The target was an excisionase from Streptomyces, or possibly one domain of it. The binding site spanned its N-terminal loop, a short strand and nearby helices, and the binder was a nanobody.

Target sequence: MAVPIPESLAVPSVLVSIDEAHGLLRGTPYEPSKSTIRRWIPRHGMFVRRIDGCDYVGMDELVTAHREETAARLRAAARKRERSKS

Starting nanobody: QVQLQESGGGLVQPGGSLRLSCAASGSTSSILAMGWYRQAPGKQREQVATILKTGRAFYADSVKGRFTISRDNAKNTVYLQMNSLKPEDTAVYYCNALSLNGGYLQVESWGQGTQVTVSS

Modelled complex:
Amino acid sequence: MAVPIPESLAVPSVLVSIDEAHGLLRGTPYEPSKSTIRRWIPRHGMFVRRIDGCDYVGMDELVTAHREETAARLRAAARKRERSKS
Amino acid sequence: QVQLQESGGGLVQPGGSLRLSCAASGSTSSILAMGWYRQAPGKQREQVATILKTGRAFYADSVKGRFTISRDNAKNTVYLQMNSLKPEDTAVYYCNALSLNGGYLQVESWGQGTQVTVSS
């Protein structure tokens, strides 16, 4: 049985533009819009790097933000199901 | 769920070449990135090369210009072409993937790795 690698060790330490971040997450069940990704920046404390007129974020930061946003959605859905019972 | 299988390692002289393969199976449409890392005895793991599903590739400084990562979409397979090999490249090479599972992005690595030995 293979041992899972900790996410922090295996996530690429690279910069991605907002457009590329959107493209990476396109087609996922929780596909964010570009404007949603931009809202993650202040919400999750992501560091924006402006290079040649384009905004970039770290891929590791993007993956962390996605995980936190997904967890929040799952908690909200669970709370909604509990309120609709009796 | 994604399963990964590494192959292609071996013993080679300095200056030689090898091509590593990583075949992905299972829920491969959910893979956002695939790549290689390596670990030599007594050393920390090192990310070697990564290819995003957008096609963009990234390399560790120690391998730039010598290694090339590529993807065959029809076979769901990622390759690492290693040229101009040096003794310092000796390590076990592991494939990894960043995939979506149950709404979460997760790192997958399922193999024992493949040994690359560069020695005269």
């Amino acid at each position: 049985m293979a041992v899972p690698i900790p996410e922090s060790l295996a996530v690429p330490s690279v910069l991605v533009s907002i457009d590329e971040a959107h493209g990476l997450l396109r087609g996922t069940p929780y596909e964010p819009s570009k404007s949603t990704i931009r809202r993650w920046i202040p919400r999750h404390g992501m560091f924006v790097r402006r290079i040649d007129g384009c905004d970039y974020v770290g891929m590791d930061e993007l993956v962390t933000a996605h995980r936190e946003e997904t967890a929040a959605r799952l908690r909200a859905a669970a709370r909604k199901r509990e309120r609709s019972k009796s | 769920q994604v399963q990964l299988q590494e192959s292609g390692g071996g013993l080679v002289q300095p200056g030689g070449s090898l091509r590593l393969s990583c075949a992905a199976s299972g829920s491969t449409s959910s893979i956002l990135a695939m790549g290689w890392y390596r670990q030599a005895p007594g050393k920390q793991r090192e990310q070697v090369a990564t290819i995003l599903k957008t096609g963009r590739a990234f390399y560790a400084d120690s391998v730039k210009g010598r290694f090339t990562i590529s993807r065959d979409n029809a076979k769901n397979t990622v390759y690492l072409q290693m040229n101009s090999l040096k003794p310092e490249d000796t390590a076990v090479y592991y494939c990894n993937a960043l995939s979506l599972n149950g709404g979460y992005l997760q790192v997958e690595s399922w193999g024992q790795g493949t040994q690359v030995t560069v020695s005269s």

Residues are numbered sequentially along each chain, not by an antibody scheme. All structures and outcomes were computed, with binding judged from modelled complexes and never measured.

At the start, the nanobody's CDR2 lay against target Val14, Glu20 and Leu24, while CDR3 reached the helix running from target Val63 to Leu74. Each round was compared with the working design, the best one up to that point.

## Round 1: position 50

With p.Thr50Val in CDR2, predicted affinity was higher. Threonine had touched target Pro12, and valine reached target Val14 as well. Exchanging a hydroxyl for a methyl probably suited this nonpolar patch. The pose also shifted: framework Tyr37 and Gln47 gained hydrogen bonds to the backbone of target Ala10 and Ser13, while binder Thr54 lost its bond to target Glu20. Val50 entered the working design.

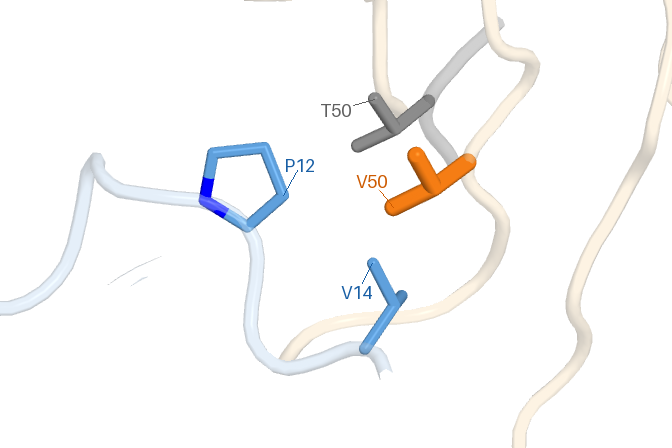
p.Thr50Val beside target Pro12 and Val14, with the old side chain gray, the new one orange and target residues blue. These views use one predicted model apiece and draw its polar contacts as dashes; the description keeps to bonds found in a majority of the models.

## Round 2: position 53

The CDR2 replacement p.Lys53Leu weakened predicted binding. Lysine had rested against target Leu24 and hydrogen-bonded to its backbone, whereas leucine made no lasting contact. The position seemed to benefit from a long side chain with a donor at its tip. Lys53 stayed.

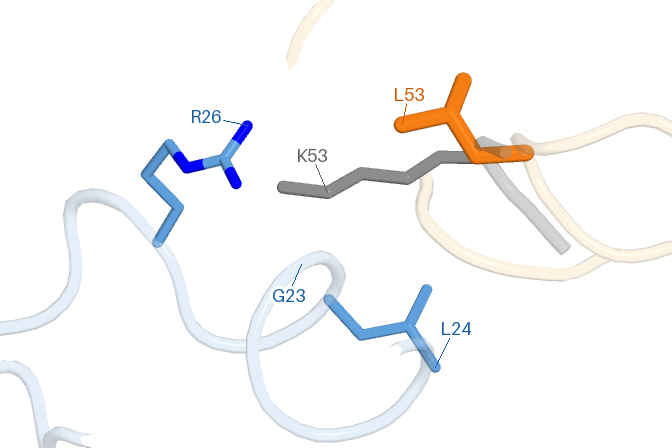
p.Lys53Leu with target Gly23, Leu24 and Arg26.

## Round 3: positions 98, 104 and 105

Combining p.Leu98Gln, p.Tyr104Phe and p.Leu105Met in CDR3 lowered predicted affinity. In a shifted pose, residue 98 left target Met59 and Val63 for Val11, Pro12 and a hydrogen bond to the Ala10 backbone. Phe104 kept tyrosine's contacts, but Met105 touched only target Arg67, giving up leucine's contacts with Leu25, Val63 and His66 and its backbone hydrogen bond. Lost hydrophobic packing was a plausible cause, though no replacement was isolated. None was kept.

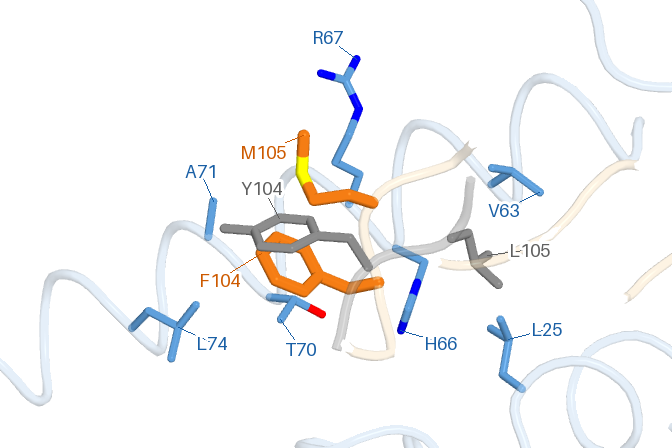
p.Tyr104Phe and p.Leu105Met among target Leu25, Val63, His66, Arg67, Thr70 and Leu74.

## Round 4: positions 53, 56 and 107

Predicted binding was far weaker with p.Lys53Met, p.Arg56Thr and p.Val107Leu. Previously, binder Lys53 had bonded to the target Leu24 backbone, Arg56 had formed a salt bridge with target Glu20, and Val107 had lain against target Ala10 and Val11. The variant could not be placed reliably on the target, leaving the cause unresolved, and it was dropped.

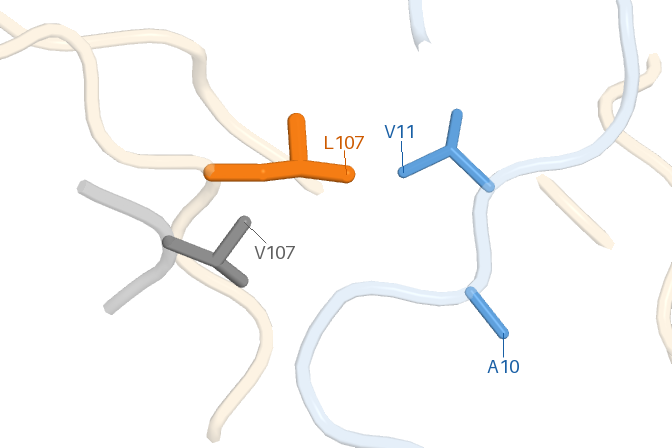
p.Val107Leu next to target Ala10 and Val11.

## Round 5: positions 53 and 104

The pair p.Lys53Pro and p.Tyr104Ile was expected to hurt binding. Proline still touched target Leu24 but could not donate lysine's hydrogen bond. Isoleucine only grazed target Arg67 and Thr70, where tyrosine's broad ring had covered both and reached Leu74. Either loss could have mattered, and the working design stood.

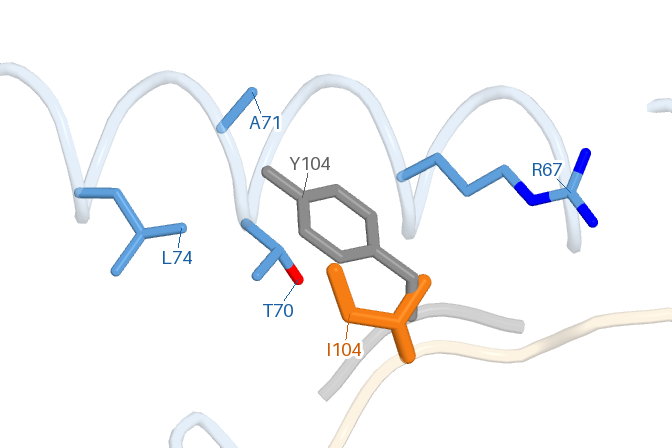
p.Tyr104Ile facing target Arg67, Thr70, Ala71 and Leu74.

## Round 6: positions 98, 104 and 107

Together, p.Leu98Asn, p.Tyr104Gly and p.Val107Glu cut predicted affinity sharply. The pose moved, and Asn98 traded target Met59 and Val63 for Pro12. Gly104 merely brushed target His66, while Glu107 lost valine's hold on target Ala10 and Val11. Stripping so much nonpolar surface from CDR3 probably explained the drop. The set was discarded.

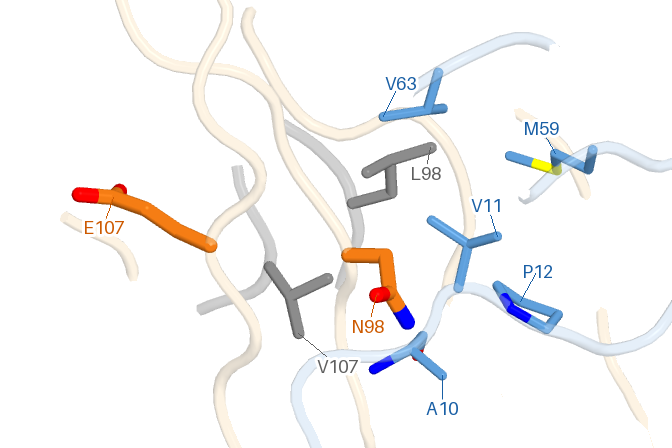
p.Leu98Asn and p.Val107Glu with target Ala10, Val11, Pro12, Met59 and Val63.

## Round 7: positions 33, 58 and 96

A variant carrying p.Ala33Leu, p.Phe58Ile and p.Asn96Asp had much lower predicted affinity. Binder Phe58 had rested on target Val14, while Ala33 in CDR1 and Asn96 in CDR3 had only skimmed target Pro12 and Ala10, respectively. No dependable complex emerged to show which replacement mattered, and none went forward.

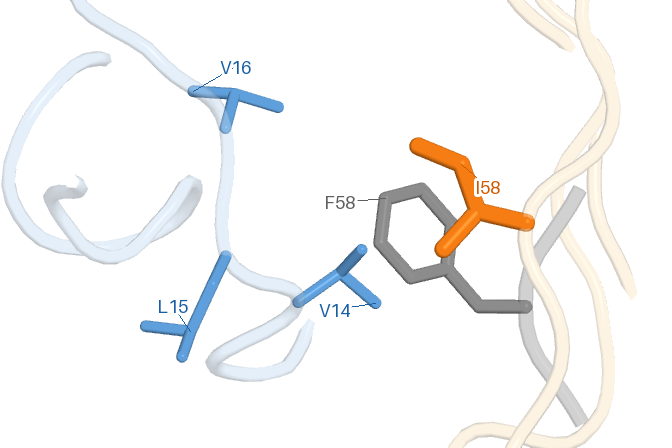
p.Phe58Ile near target Val14, Leu15 and Val16.

## Round 8: position 104

On its own, p.Tyr104Gly made predicted binding weaker. Tyrosine's packing on target Arg67, Thr70 and Leu74 gave way to glancing contact with Pro29, His66 and Thr70. The nanobody shifted and lost the framework hydrogen bonds gained in round 1. The ring apparently helped hold this pose, although glycine's flexibility may also have contributed. Tyr104 was retained.

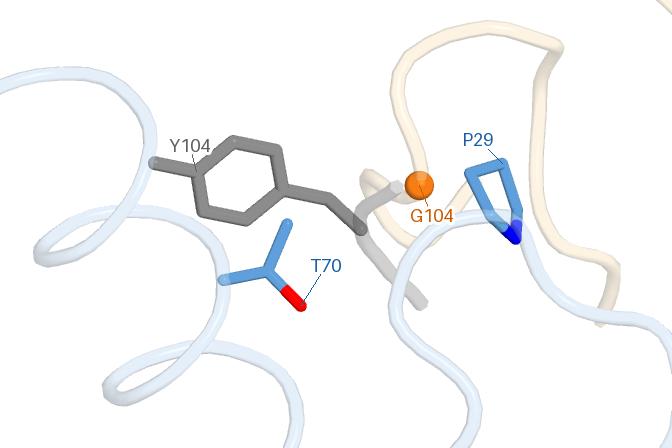
p.Tyr104Gly with target Pro29 and Thr70, the old binder laid onto the new pose.

## Round 9: position 108

Shortening a CDR3 side chain through p.Glu108Asp raised predicted affinity. Neither residue touched the target consistently, so direct contacts did not explain the gain. Elsewhere, the backbone of binder Gly103 formed a hydrogen bond to target Thr70, and binder Tyr37 lost its bond to target Ala10, hinting at an indirect effect. Asp108 was carried forward.

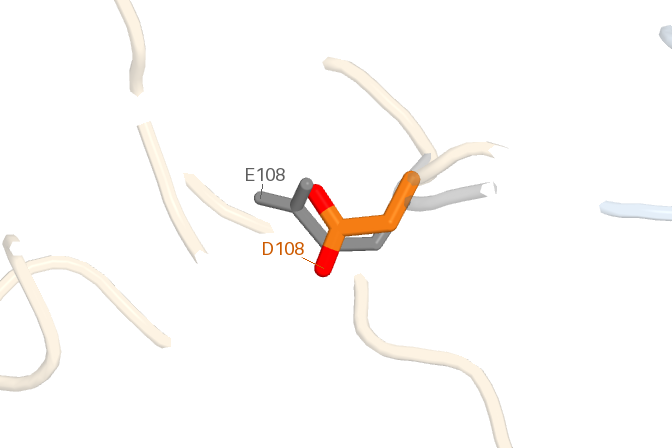
p.Glu108Asp, with no target residue close enough to be drawn.

## Round 10: positions 32 and 98

Predicted affinity fell steeply with p.Leu32Tyr and p.Leu98Tyr. Leu32 in CDR1 had contacted target Leu24, and binder Leu98 had contacted target Met59 and Val63. The larger rings may have crowded these hydrophobic spots, but the modelled complex was too uncertain to tell. Both leucines stayed.

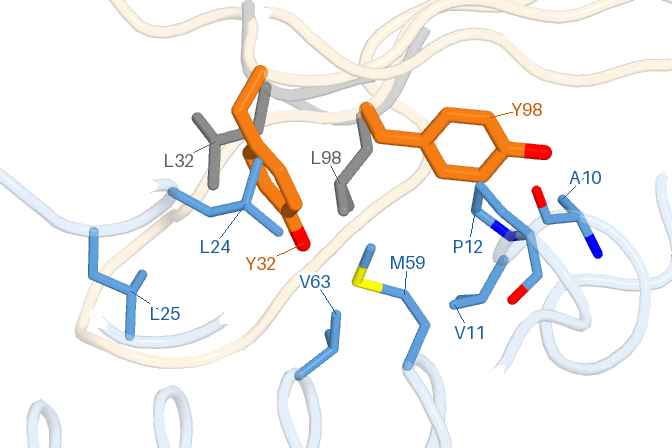
p.Leu98Tyr and p.Leu32Tyr laid onto the earlier design's pose, near target Val11, Pro12, Leu24, Leu25, Met59 and Val63.

## Round 11: position 33

The single replacement p.Ala33Arg was expected to hurt binding badly. Alanine had scarcely reached target Pro12, whereas arginine lay against target Met59 and formed a salt bridge with Asp60. However, the pose changed, separating binder Leu32 from target Leu24 and binder Gln47 from target Ser13. Accommodating the long side chain seemed to cost more than the salt bridge returned, so Ala33 remained.

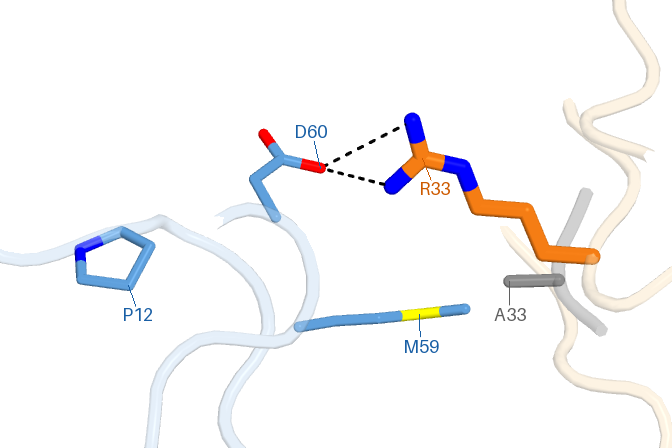
p.Ala33Arg with target Pro12, Met59 and Asp60.

## Round 12: positions 52, 100 and 104

With p.Leu52Tyr, p.Leu100Gly and p.Tyr104Phe, predicted binding was much weaker. Binder Leu52 had sat against target Glu20 and Leu24, Leu100 against target Thr28 and Pro29, and Tyr104 along the helix at target Arg67. The variant found no convincing binding mode, so the effects could not be separated. It was set aside.

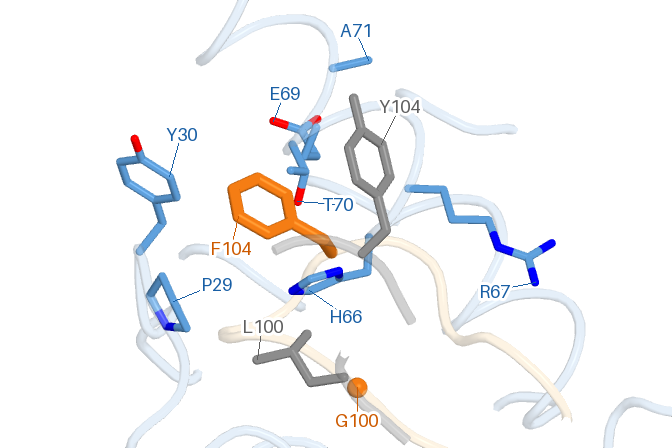
p.Tyr104Phe and p.Leu100Gly laid onto the earlier design's pose, near target Pro29, Tyr30, His66, Arg67 and Thr70.

## Round 13: positions 56, 58 and 104

Predicted affinity was higher after p.Arg56Ile, p.Phe58Tyr and p.Tyr104Phe. Ile56 still touched target Glu20, though arginine's salt bridge was gone. Tyr58 kept the contact with target Val14 and added a hydrogen bond to the Leu15 backbone, presumably through its hydroxyl. Phe104 covered target Arg67, Thr70, Ala71 and Leu74 as tyrosine had. The new bond was a plausible source of the gain, but was never tested alone. All three replacements joined the working design.

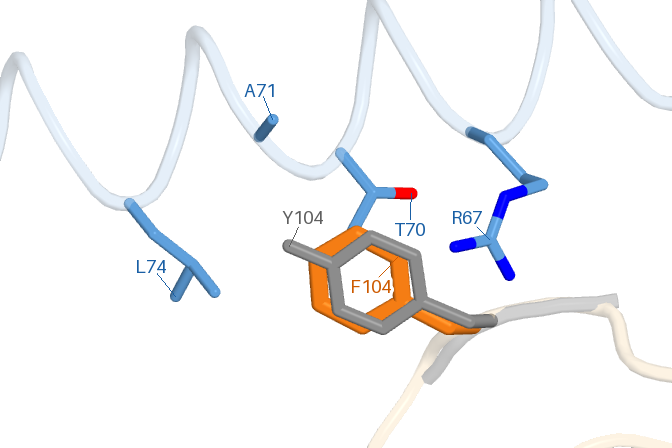
p.Tyr104Phe alongside target Arg67, Thr70, Ala71 and Leu74.

## Round 14: positions 53, 98 and 105

Introducing p.Lys53Ser, p.Leu98Val and p.Leu105Phe greatly weakened predicted binding. Binder Lys53 had bonded to the backbone of target Leu24 and Arg26. Both binder leucines had met target Val63, and Leu105 had also met His66. With no trustworthy pose, the new contacts could not be read, and the working design was unchanged.

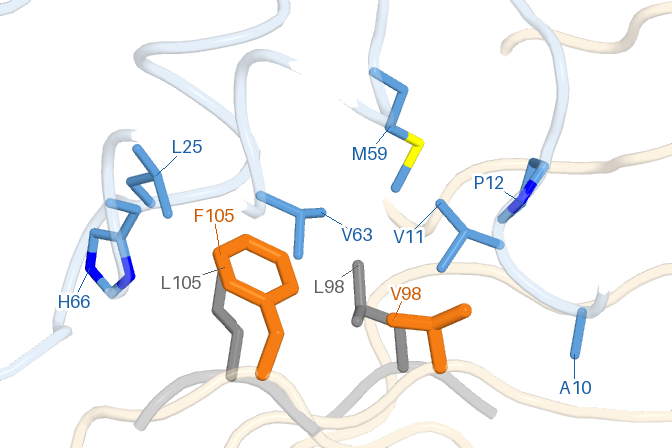
p.Leu105Phe and p.Leu98Val among target Val11, Pro12, Leu25, Met59, Val63 and His66.

## Round 15: positions 53, 100 and 104

The combination of p.Lys53Pro, p.Leu100Phe and p.Phe104Ser gave far lower predicted affinity. It removed the lysine donor and the ring lying on the target helix, and enlarged the residue beside target Thr28. The first two changes echoed round 5, but the uncertain complex allowed no firm explanation. Nothing was kept.

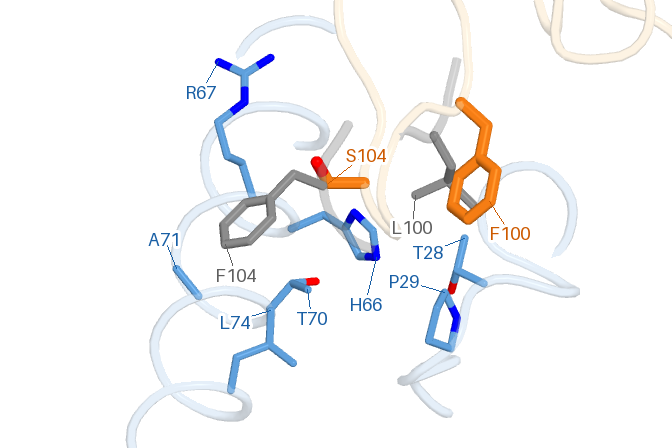
p.Leu100Phe and p.Phe104Ser with target Thr28, Pro29, His66, Arg67, Thr70 and Leu74.

## Round 16: positions 98 and 104

Predicted binding dropped heavily with p.Leu98Thr and p.Phe104His. Leucine had contacted target Val63, and phenylalanine had covered target Arg67, Thr70, Ala71 and Leu74. Smaller, more polar side chains may have suited these surfaces poorly, although no reliable complex was available to check. The pair was rejected.

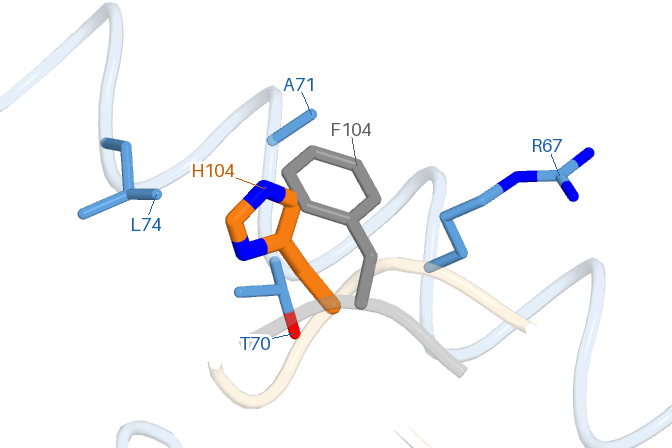
p.Phe104His beside target Arg67, Thr70, Ala71 and Leu74.

## Round 17: positions 32 and 106

Making p.Leu32Val and p.Gln106Trp together strengthened predicted binding. Val32 preserved the contact with target Leu24. Gln106 in CDR3 had only grazed target Arg67, but tryptophan nestled among target Leu9, Leu25, Val63, His66 and Arg67 and hydrogen-bonded to His66. Its large ring and NH donor appeared well matched to this largely hydrophobic patch, though the two replacements were not separated. The pose shifted, moving binder Leu98 from target Val63 to Leu9. Both replacements were kept.

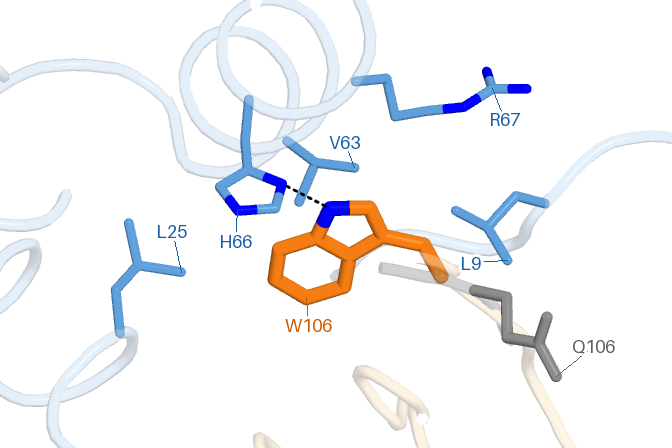
p.Gln106Trp among target Leu9, Leu25, Val63, His66 and Arg67.

## The resulting design

The round 17 design was the best overall, with a confidently modelled interface and predicted binding far stronger than at the start. It carried p.Leu32Val, p.Thr50Val, p.Arg56Ile, p.Phe58Tyr, p.Tyr104Phe, p.Gln106Trp and p.Glu108Asp.

Final nanobody: QVQLQESGGGLVQPGGSLRLSCAASGSTSSIVAMGWYRQAPGKQREQVAVILKTGIAYYADSVKGRFTISRDNAKNTVYLQMNSLKPEDTAVYYCNALSLNGGFLWVDSWGQGTQVTVSS

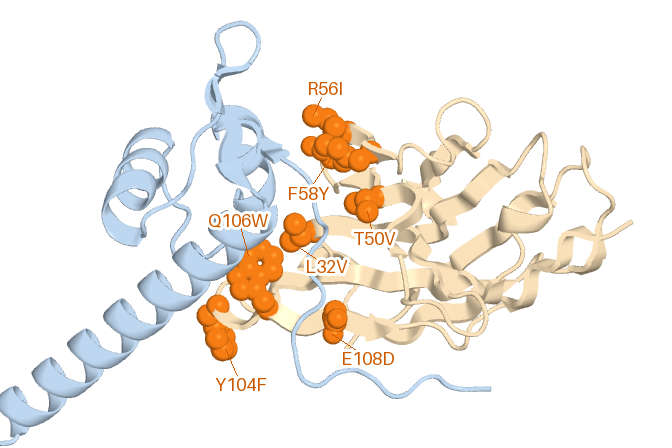
The whole final complex, with the target pale blue, the binder pale orange and side chains that differ from the start as orange spheres.

## What the target wanted

The predictions favored hydrophobic packing supported by hydrogen bonds, many to the target's backbone. In CDR3, that meant a large aromatic at 106 against target Leu9, Leu25, Val63 and His66. Binder Leu98, Asp108 and framework Trp110 held the target's N-terminal loop, with Asp108 now bonding to the Ala10 backbone.

Around target Pro12 to Leu15, the favored binder residues were a small nonpolar Val50, with Gln47 and Tyr58 supplying hydrogen bonds. Target Leu24 took aliphatic side chains at binder positions 32 and 52, plus Lys53 as a donor to its backbone. Target Glu20 was served by binder Thr54 and Ile56, without a salt bridge.

Tyrosine or phenylalanine at binder position 104 was favored in the earlier poses. However, neither Phe104 nor Leu105 was among the final contacts, so their roles probably depended on the pose.

The predictions argued most directly against leucine at binder position 53, arginine at 33 and glycine at 104. Every variant that replaced Lys53 or Leu98 also had lower predicted affinity, although Leu98 was only ever changed alongside other residues.